# Tracing mutations in a minibinder against a CopG-family protein

The target was a ribbon-helix-helix protein CopG domain-containing protein from Eubacteriales, possibly a single domain of it.

Target sequence: MNKNIEKHMEKISQEQVLHLSNFQEINIVSNKQTITQIKKLSQQSGLPVSRVIEAIIRAGLEDLPVAVS

Starting 91-residue minibinder: PSEEDLQGLQEAFKKEGAIAKRLAEKYGENVEVLTVPLELTPENAGKYLLFLAEHFYRFVKGLMDRNEADPEDIEALEEIKRLIERIRRLQ

In silico complex, binder last:
């Protein structure tokens, strides 16, 4: 398990979202194994799948070496 | 980015998503599509959508490369690449 993903899932669980008008339906295309792992994370954490996906995105963006010049 | 930029990015990503879904289903064997609501704000939309679009491009291109994709589908994949470049310019 990527510990950055777990960190962002914890941060997201503490955040309250009051601007529901900003939500957009997004199709996530991936292999079945990856989708199964995402659903398992959702079940284990109690977070909706959409928030788990957001945590994964946040973790991926943090790991990018776009330490910018 | 403005709300107009956000709306444009959302529309472009919706088109890209439909293309990626079609290609992945055609060339993949254990491909799944999961539809989720994601909060897109002016601050995060470019980064989130770019990350997802680049991931989808690489995922689908890998499937197509392994299966000698039809020329029409290669052109469709290039539409996703053009959308990625458009998103990058808005950032």
């Amino acid at each position: 398990m990527n510990k950055n993903i777990e960190k962002h899932m914890e941060k997201i669980s503490q955040e309250q979202v009051l601007h529901l008008s900003n939500f957009q339906e997004i199709n996530i295309v991936s292999n079945k194994q990856t989708i199964t792992q995402i659903k398992k994370l959702s079940q284990q954490s109690g977070l909706p799948v959409s928030r788990v996906i957001e945590a994964i995105i946040r973790a991926g963006l943090e790991d990018l070496p776009v330490a910018v010049s | 980015p403005s709300e107009e930029d956000l709306q444009g990015l959302q529309e472009a990503f919706k088109k890209e998503g439909a293309i990626a879904k079609r290609l992945a289903e055609k060339y993949g064997e254990n491909v799944e599509v999961l539809t989720v609501p994601l909060e897109l704000t002016p601050e995060n939309a470019g980064k989130y959508l770019l990350f997802l679009a680049e991931h989808f491009y690489r995922f689908v291109k890998g499937l197509m490369d392994r299966n000698e994709a039809d020329p029409e589908d290669i052109e469709a994949l290039e539409e996703i690449k053009r959308l990625i470049e458009r998103i990058r310019r808005l950032q």

The site comprised a target strand, Phe23 to Asn31, and nearby helices bearing Ile53, Ile57 and Leu61. The binder paired its own strand with the target's and laid two helices alongside. All structures and outcomes here were predicted, and none rests on a binding measurement. Residues belong to the binder unless marked as the target's.

## Trial 1: E39P and F59L

Glu39 rested against target Phe23, and Phe59 against target Val29 and Ser30. Replacing both was predicted to be harmless, but the start was retained. Pro39 touched target Leu18, Phe23 and Glu54, while Leu59 kept the ring's partners, apparently preserving enough packing.

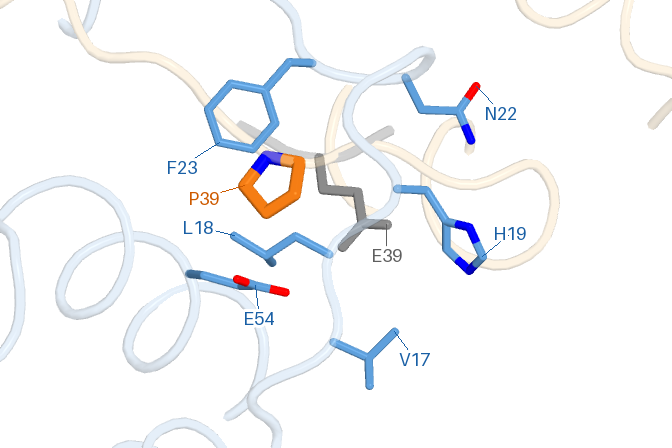
E39P near target Leu18, Phe23 and Glu54, with the old side chain gray, the new one orange and target residues blue. The close-ups each come from a single predicted structure, whose polar contacts are dashed; a bond that most other predictions lack is treated as absent in the text.

## Trial 2: F13E and L40N

Phe13 contacted target Ile26, and Leu40 target Gln24. The variant was a poorer predicted binder. It could not be placed reliably, perhaps because two nonpolar contact residues became polar at once.

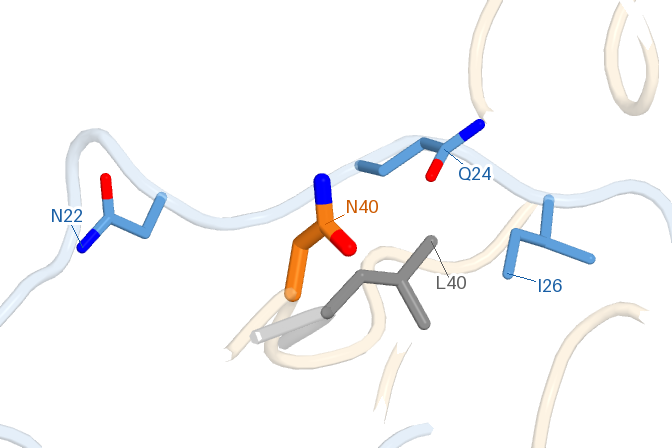
L40N beside target Asn22 and Gln24.

## Trial 3: V31S and F56S

Val31 touched target Val29, while Phe56 covered target Asn27 to Val29. The serines were predicted to destabilize the complex greatly. No dependable arrangement emerged, and the two small side chains may have left target Val29 poorly covered.

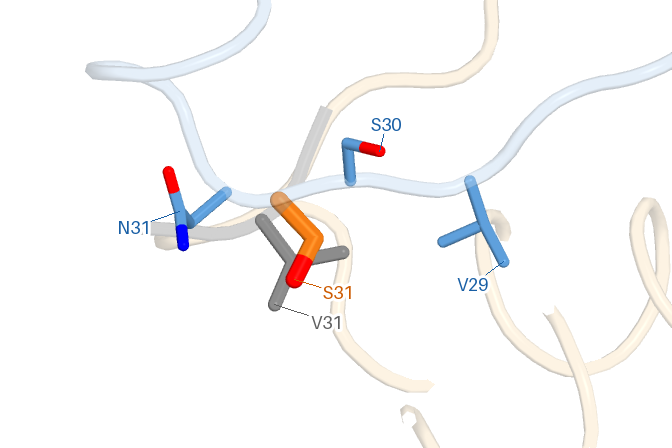
V31S near target Val29 and Ser30.

## Trial 4: K14Q and E32W

Lys14 had no steady partner, whereas Glu32 paired with target Ser30, touched target Ile35 and formed a salt bridge with target Lys39. This pair came out far behind in the prediction. The geometry was uncertain, but lost charge pairing or tryptophan's bulk could have contributed.

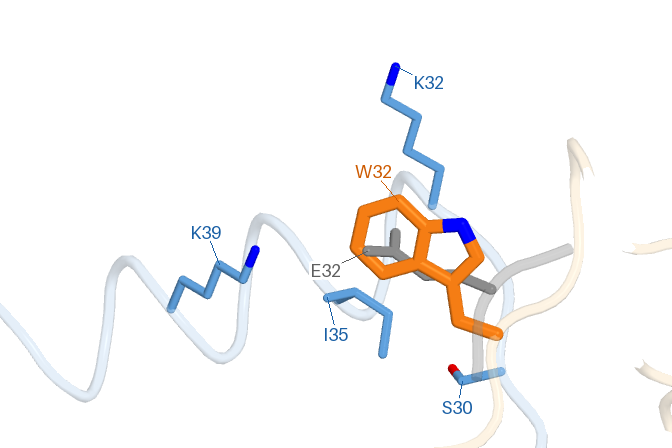
E32W among target Ser30, Ile35 and Lys39.

## Trial 5: T35I and F51D

Thr35 touched target Glu25 and hydrogen-bonded to target Asn27; Phe51 lay against target Ile57, Gly60 and Leu61. The result was expected to be a much weaker binder, with no trustworthy placement. Either mutation could explain this, since isoleucine lacks a hydroxyl and aspartate suits hydrophobic patches poorly.

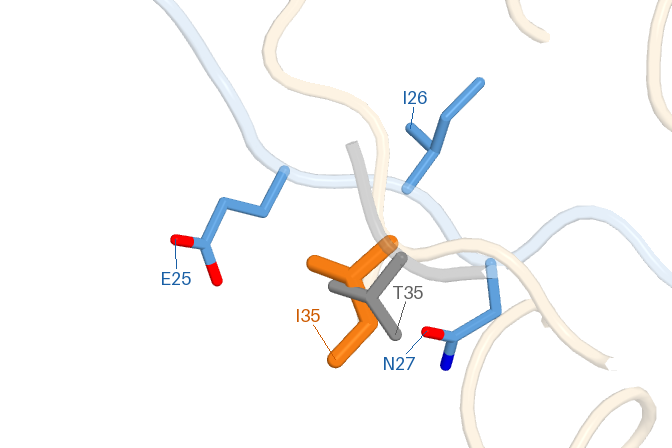
T35I beside target Glu25 and Asn27.

## Trial 6: Q10I and F56N

Gln10, in the first helix, grazed target Gln24; Phe56, in the second, covered target Asn27 to Val29. These mutations were predicted to stabilize the complex and were carried forward. Ile10 packed against target Gln24, and Asn56 hydrogen-bonded to the backbone of target Asn27 and Val29. An amide can satisfy a strand's exposed polar groups as a phenyl ring cannot, although neither mutation was tested alone.

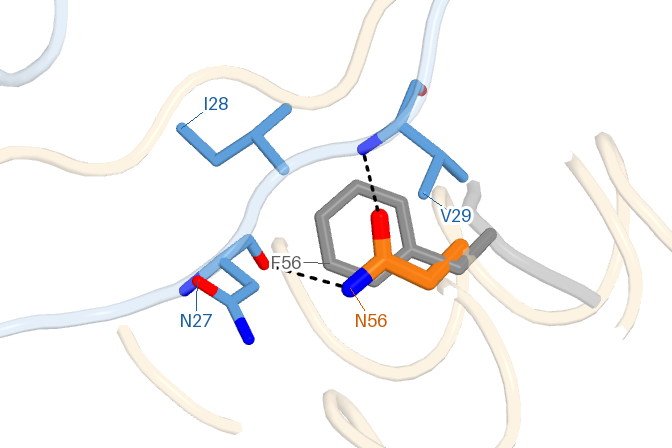
F56N alongside target Asn27, Ile28 and Val29.

## Trial 7: A24K and N56Y

Ala24 touched target Val29, and Asn56 bonded to the target backbone. Compared with the best design so far, this was a far poorer predicted binder. Its position was unresolved; tyrosine probably could not reproduce the amide's bonds, and lysine may have added crowding.

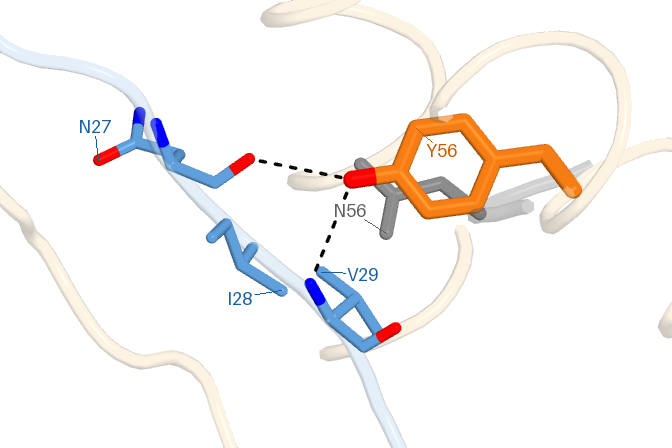
N56Y near target Asn27 and Val29.

## Trial 8: N30E and E39P

Asn30 made a backbone hydrogen bond with target Lys32; Glu39 touched target Phe23 and now formed a salt bridge with target Arg51. The variant came out level in the prediction and was set aside. Glu30 kept the backbone bond and Pro39 the packing, suggesting that the salt bridge was dispensable.

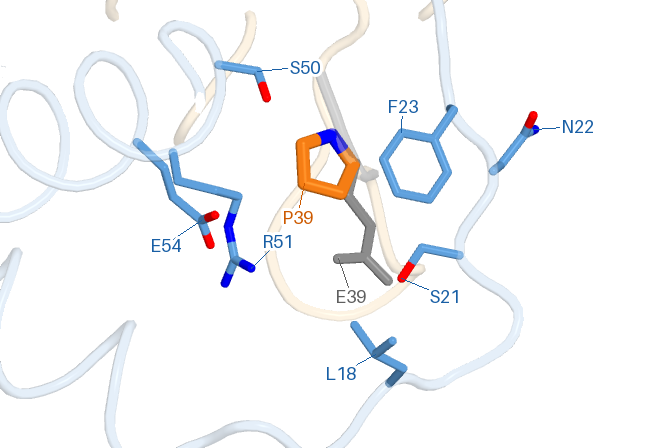
E39P near target Phe23 and Arg51.

## Trial 9: E39S and L40S

Glu39 engaged target Phe23 and Arg51, while Leu40 touched target Gln24 and shared a backbone bond with target Asn22. The serines were predicted to be very harmful, leaving no reliable model. Reduced packing at this end of the binder strand was a plausible cause.

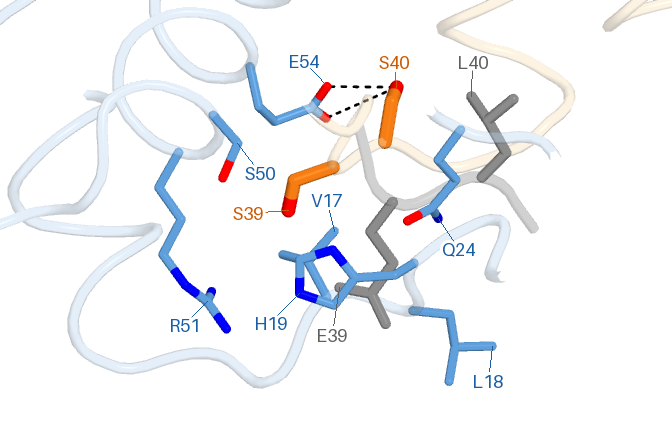
E39S and L40S near target Gln24 and Arg51.

## Trial 10: L38A and H55N

Leu38 paired with target Gln24 and leaned on target Ile26; His55 hydrogen-bonded to the backbone of target Val29. The prediction put this variant far behind. Its contacts were unclear, but the smaller side chains may have fallen short of their partners.

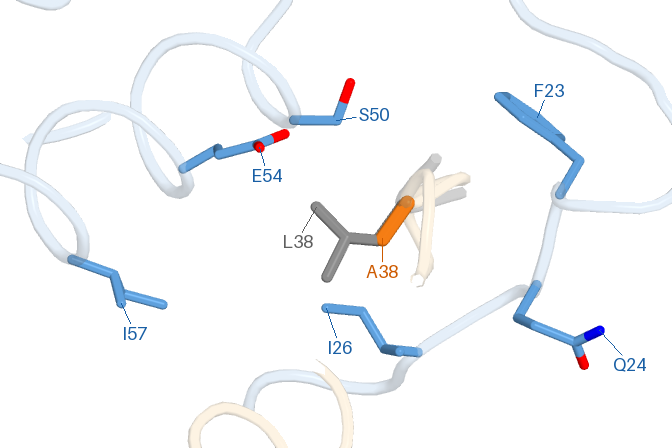
L38A beside target Gln24 and Ile26.

## Trial 11: H55Y and F59I

His55 bonded to target Val29, and Phe59 covered target Val29 to Asn31. Predicted binding was essentially unchanged, and neither mutation was kept. Tyr55 touched target Ile28 and hydrogen-bonded to target Ser30, possibly compensating for Ile59 reaching only target Val29.

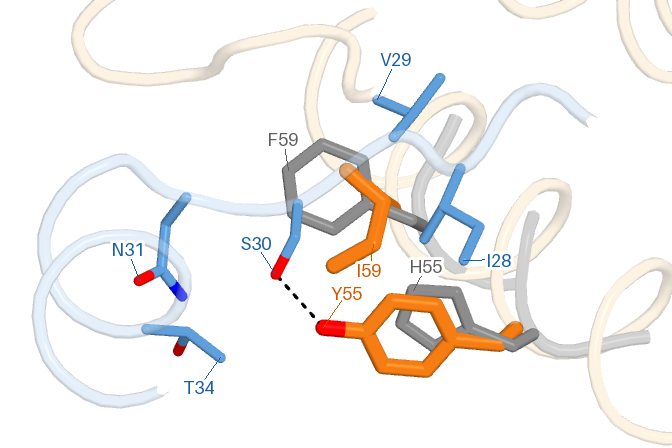
H55Y and F59I along target Ile28 to Asn31.

## Trial 12: F13Y and K21E

Phe13 rested on target Ile26, while Lys21 brushed target Asn27 and Val29. A better predicted binder resulted, and it became the best design so far. Tyr13 kept the packing and added a hydrogen bond to the backbone of target Asn27, a residue Glu21 only grazed. Either that bond or the charge reversal may have helped.

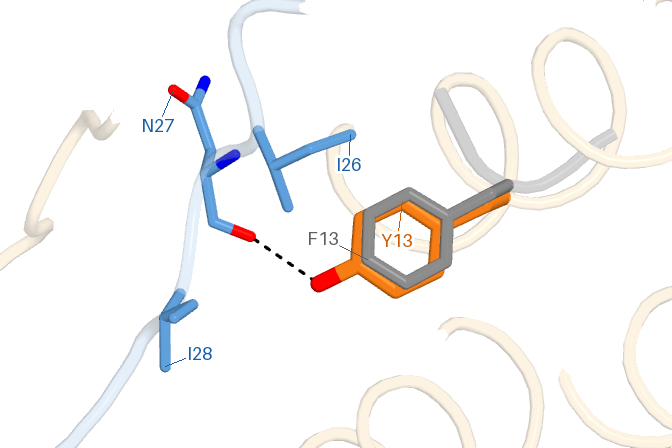
F13Y beside target Ile26 and Asn27.

## Trial 13: K14T and A24E

Lys14 lightly contacted target Gln24 and Glu25, as Ala24 did target Val29. The mutations were predicted to destabilize the complex. Neither new residue held a steady contact, and Leu38 lost touch with target Glu54, but these small shifts offered no clear explanation.

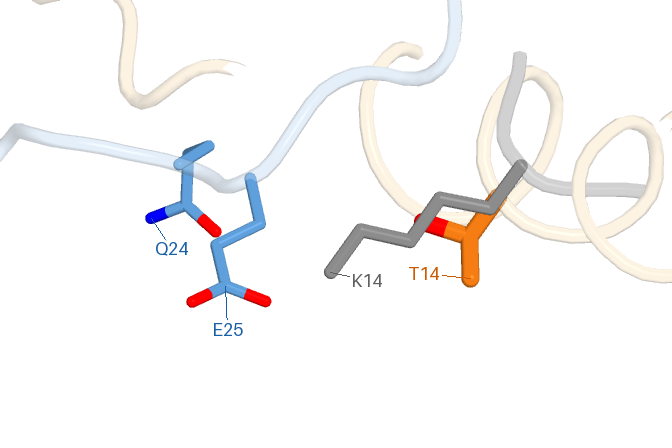
K14T near target Gln24 and Glu25.

## Trial 14: V33K and L38Y

The side chain of Val33 met target Asn27, and that of Leu38 met target Ile26 and Glu54. This variant was expected to be a much weaker binder. No convincing complex formed, perhaps because the larger residues hindered strand pairing.

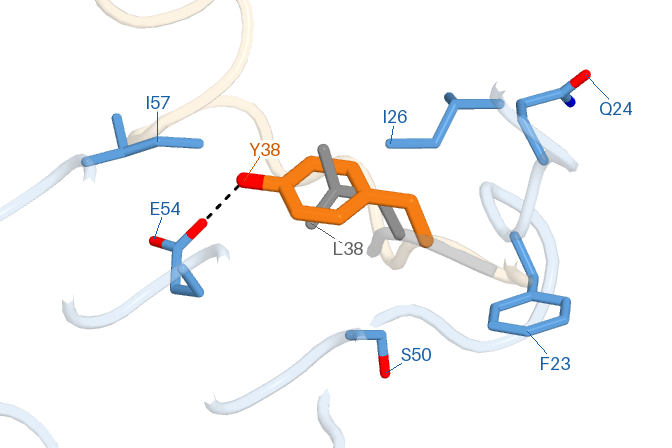
L38Y among target Ile26, Glu54 and Ile57.

## Trial 15: Y13A and A18E

Tyr13 touched target Ile26 and bonded to target Asn27; Ala18 had no consistent partner. The pair came out ahead in the prediction and was kept. Ala13 and Glu18 only skimmed the target, but Glu21 gained a hydrogen bond to target Asn27, while Lys14 and Ala20 packed against target Gln24 and Val29, respectively. Removing the ring may have let the first helix settle more snugly.

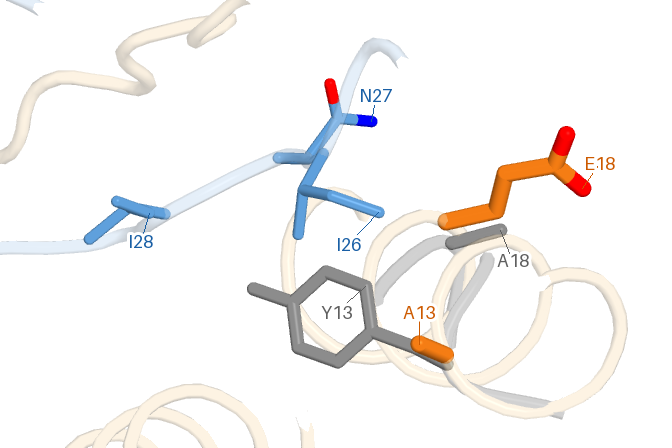
Y13A and A18E near target Ile26 and Asn27.

## Trial 16: G17S and T35W

Gly17 grazed target Asn27; Thr35 hydrogen-bonded to it and touched target Glu25. Enlarging both was predicted to be very harmful. The placement was doubtful, with crowding around target Asn27 one possible reason.

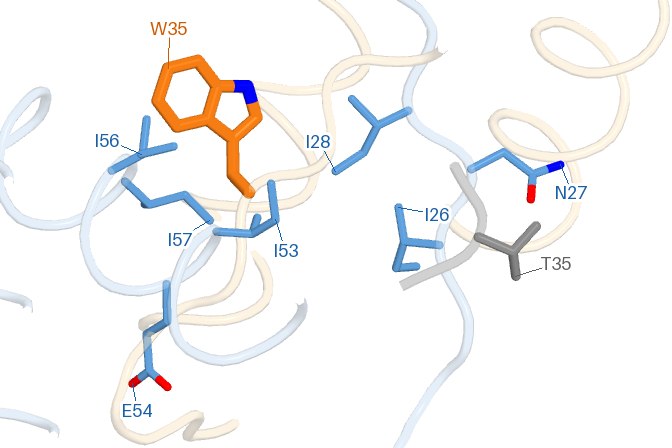
T35W, overlaid on the earlier design's pose, near target Ile26, Asn27 and Ile28.

## Trial 17: E21M and E39D

Glu21 hydrogen-bonded to target Asn27, and Glu39 engaged target Phe23 and Arg51. The variant was a far poorer predicted binder and lacked a reliable model. Lost polar contacts did not readily explain so large a drop, because earlier variants had managed without them.

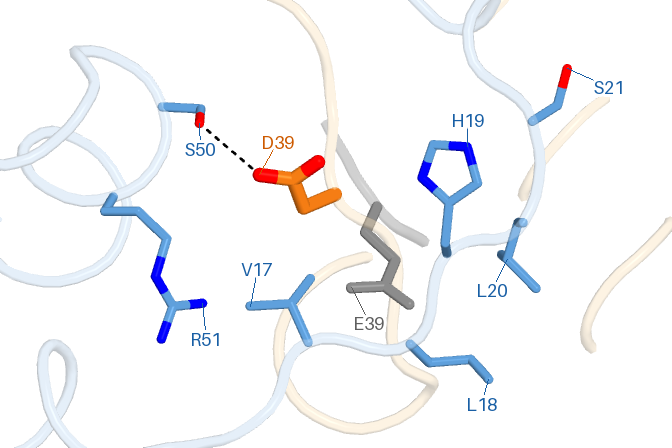
E39D near target Ser50 and Arg51.

## Trial 18: A13L and L38F

Ala13 skimmed target Ile26, against which Leu38 packed. The mutations were predicted to destabilize the complex severely. Leu13 touched target Ile26, and Phe38 reached target Ile26, Ile28, Ile53, Glu54 and Ile57, yet Lys14, Glu21 and Val36 lost contacts. Added bulk may have displaced these neighbors, so more contacts at one position need not mean a better fit.

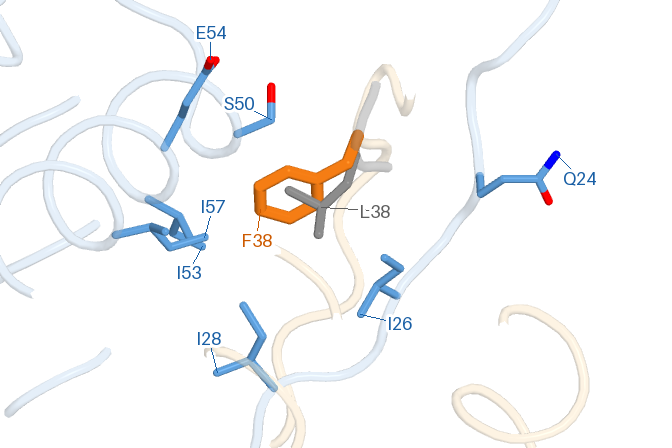
L38F among target Ile26, Ile28, Ile53 and Ile57.

## Trial 19: P37Y and E39F

Pro37 sat against target Ser50, and Glu39 met target Phe23 and Arg51. The aromatic pair finished far behind in the prediction. Its arrangement was uncertain, and two rings may have overfilled this stretch.

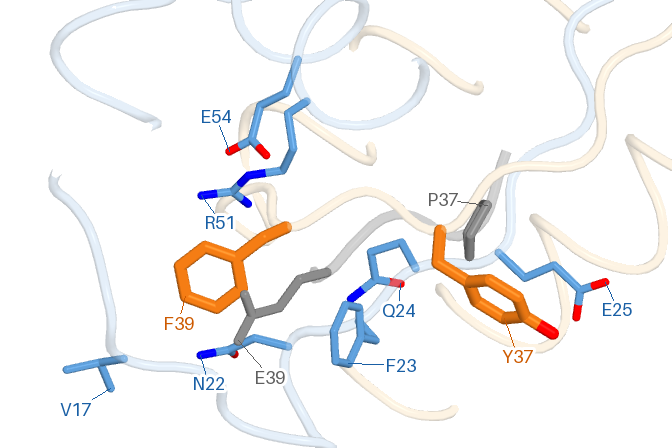
P37Y and E39F near target Phe23, Arg51 and Glu54.

## The final design and what the predictions favor

The best design came from trial 15 and differed from the start by Q10I, F13A, A18E, K21E and F56N. It was a far better predicted binder, with a confidently modelled interface.

Final sequence: PSEEDLQGLIEAAKKEGEIAERLAEKYGENVEVLTVPLELTPENAGKYLLFLAEHNYRFVKGLMDRNEADPEDIEALEEIKRLIERIRRLQ

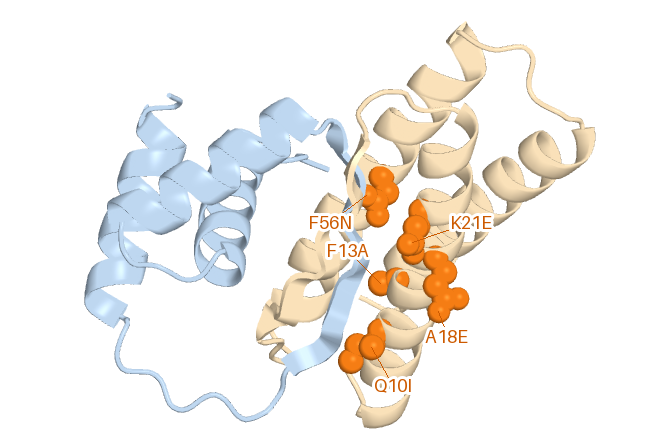
The final complex, with the target pale blue, the binder pale orange and side chains differing from the start as orange spheres.

The predictions favored a binder strand whose Glu32, Leu34, Val36 and Leu38 paired through the backbone with target Ser30, Ile28, Ile26 and Gln24. Beside it, Tyr48, Phe51 and Leu52 supplied hydrophobic cover around target Ile57. Polar residues fitted where they had partners: Asn56 at the target backbone, Thr35 and Glu21 at target Asn27, and Glu32 at target Lys39. The preferred first helix combined nonpolar Ile10 with small Ala13, while position 39 tolerated proline and position 59 smaller hydrophobic residues.

The predictions disfavored variants with aromatic bulk at strand positions 32, 35 or 37 to 39, alanine at 38, charge at 24 or 51, or small polar residues at 40. Because mutations came in pairs, each single-position preference remains an inference.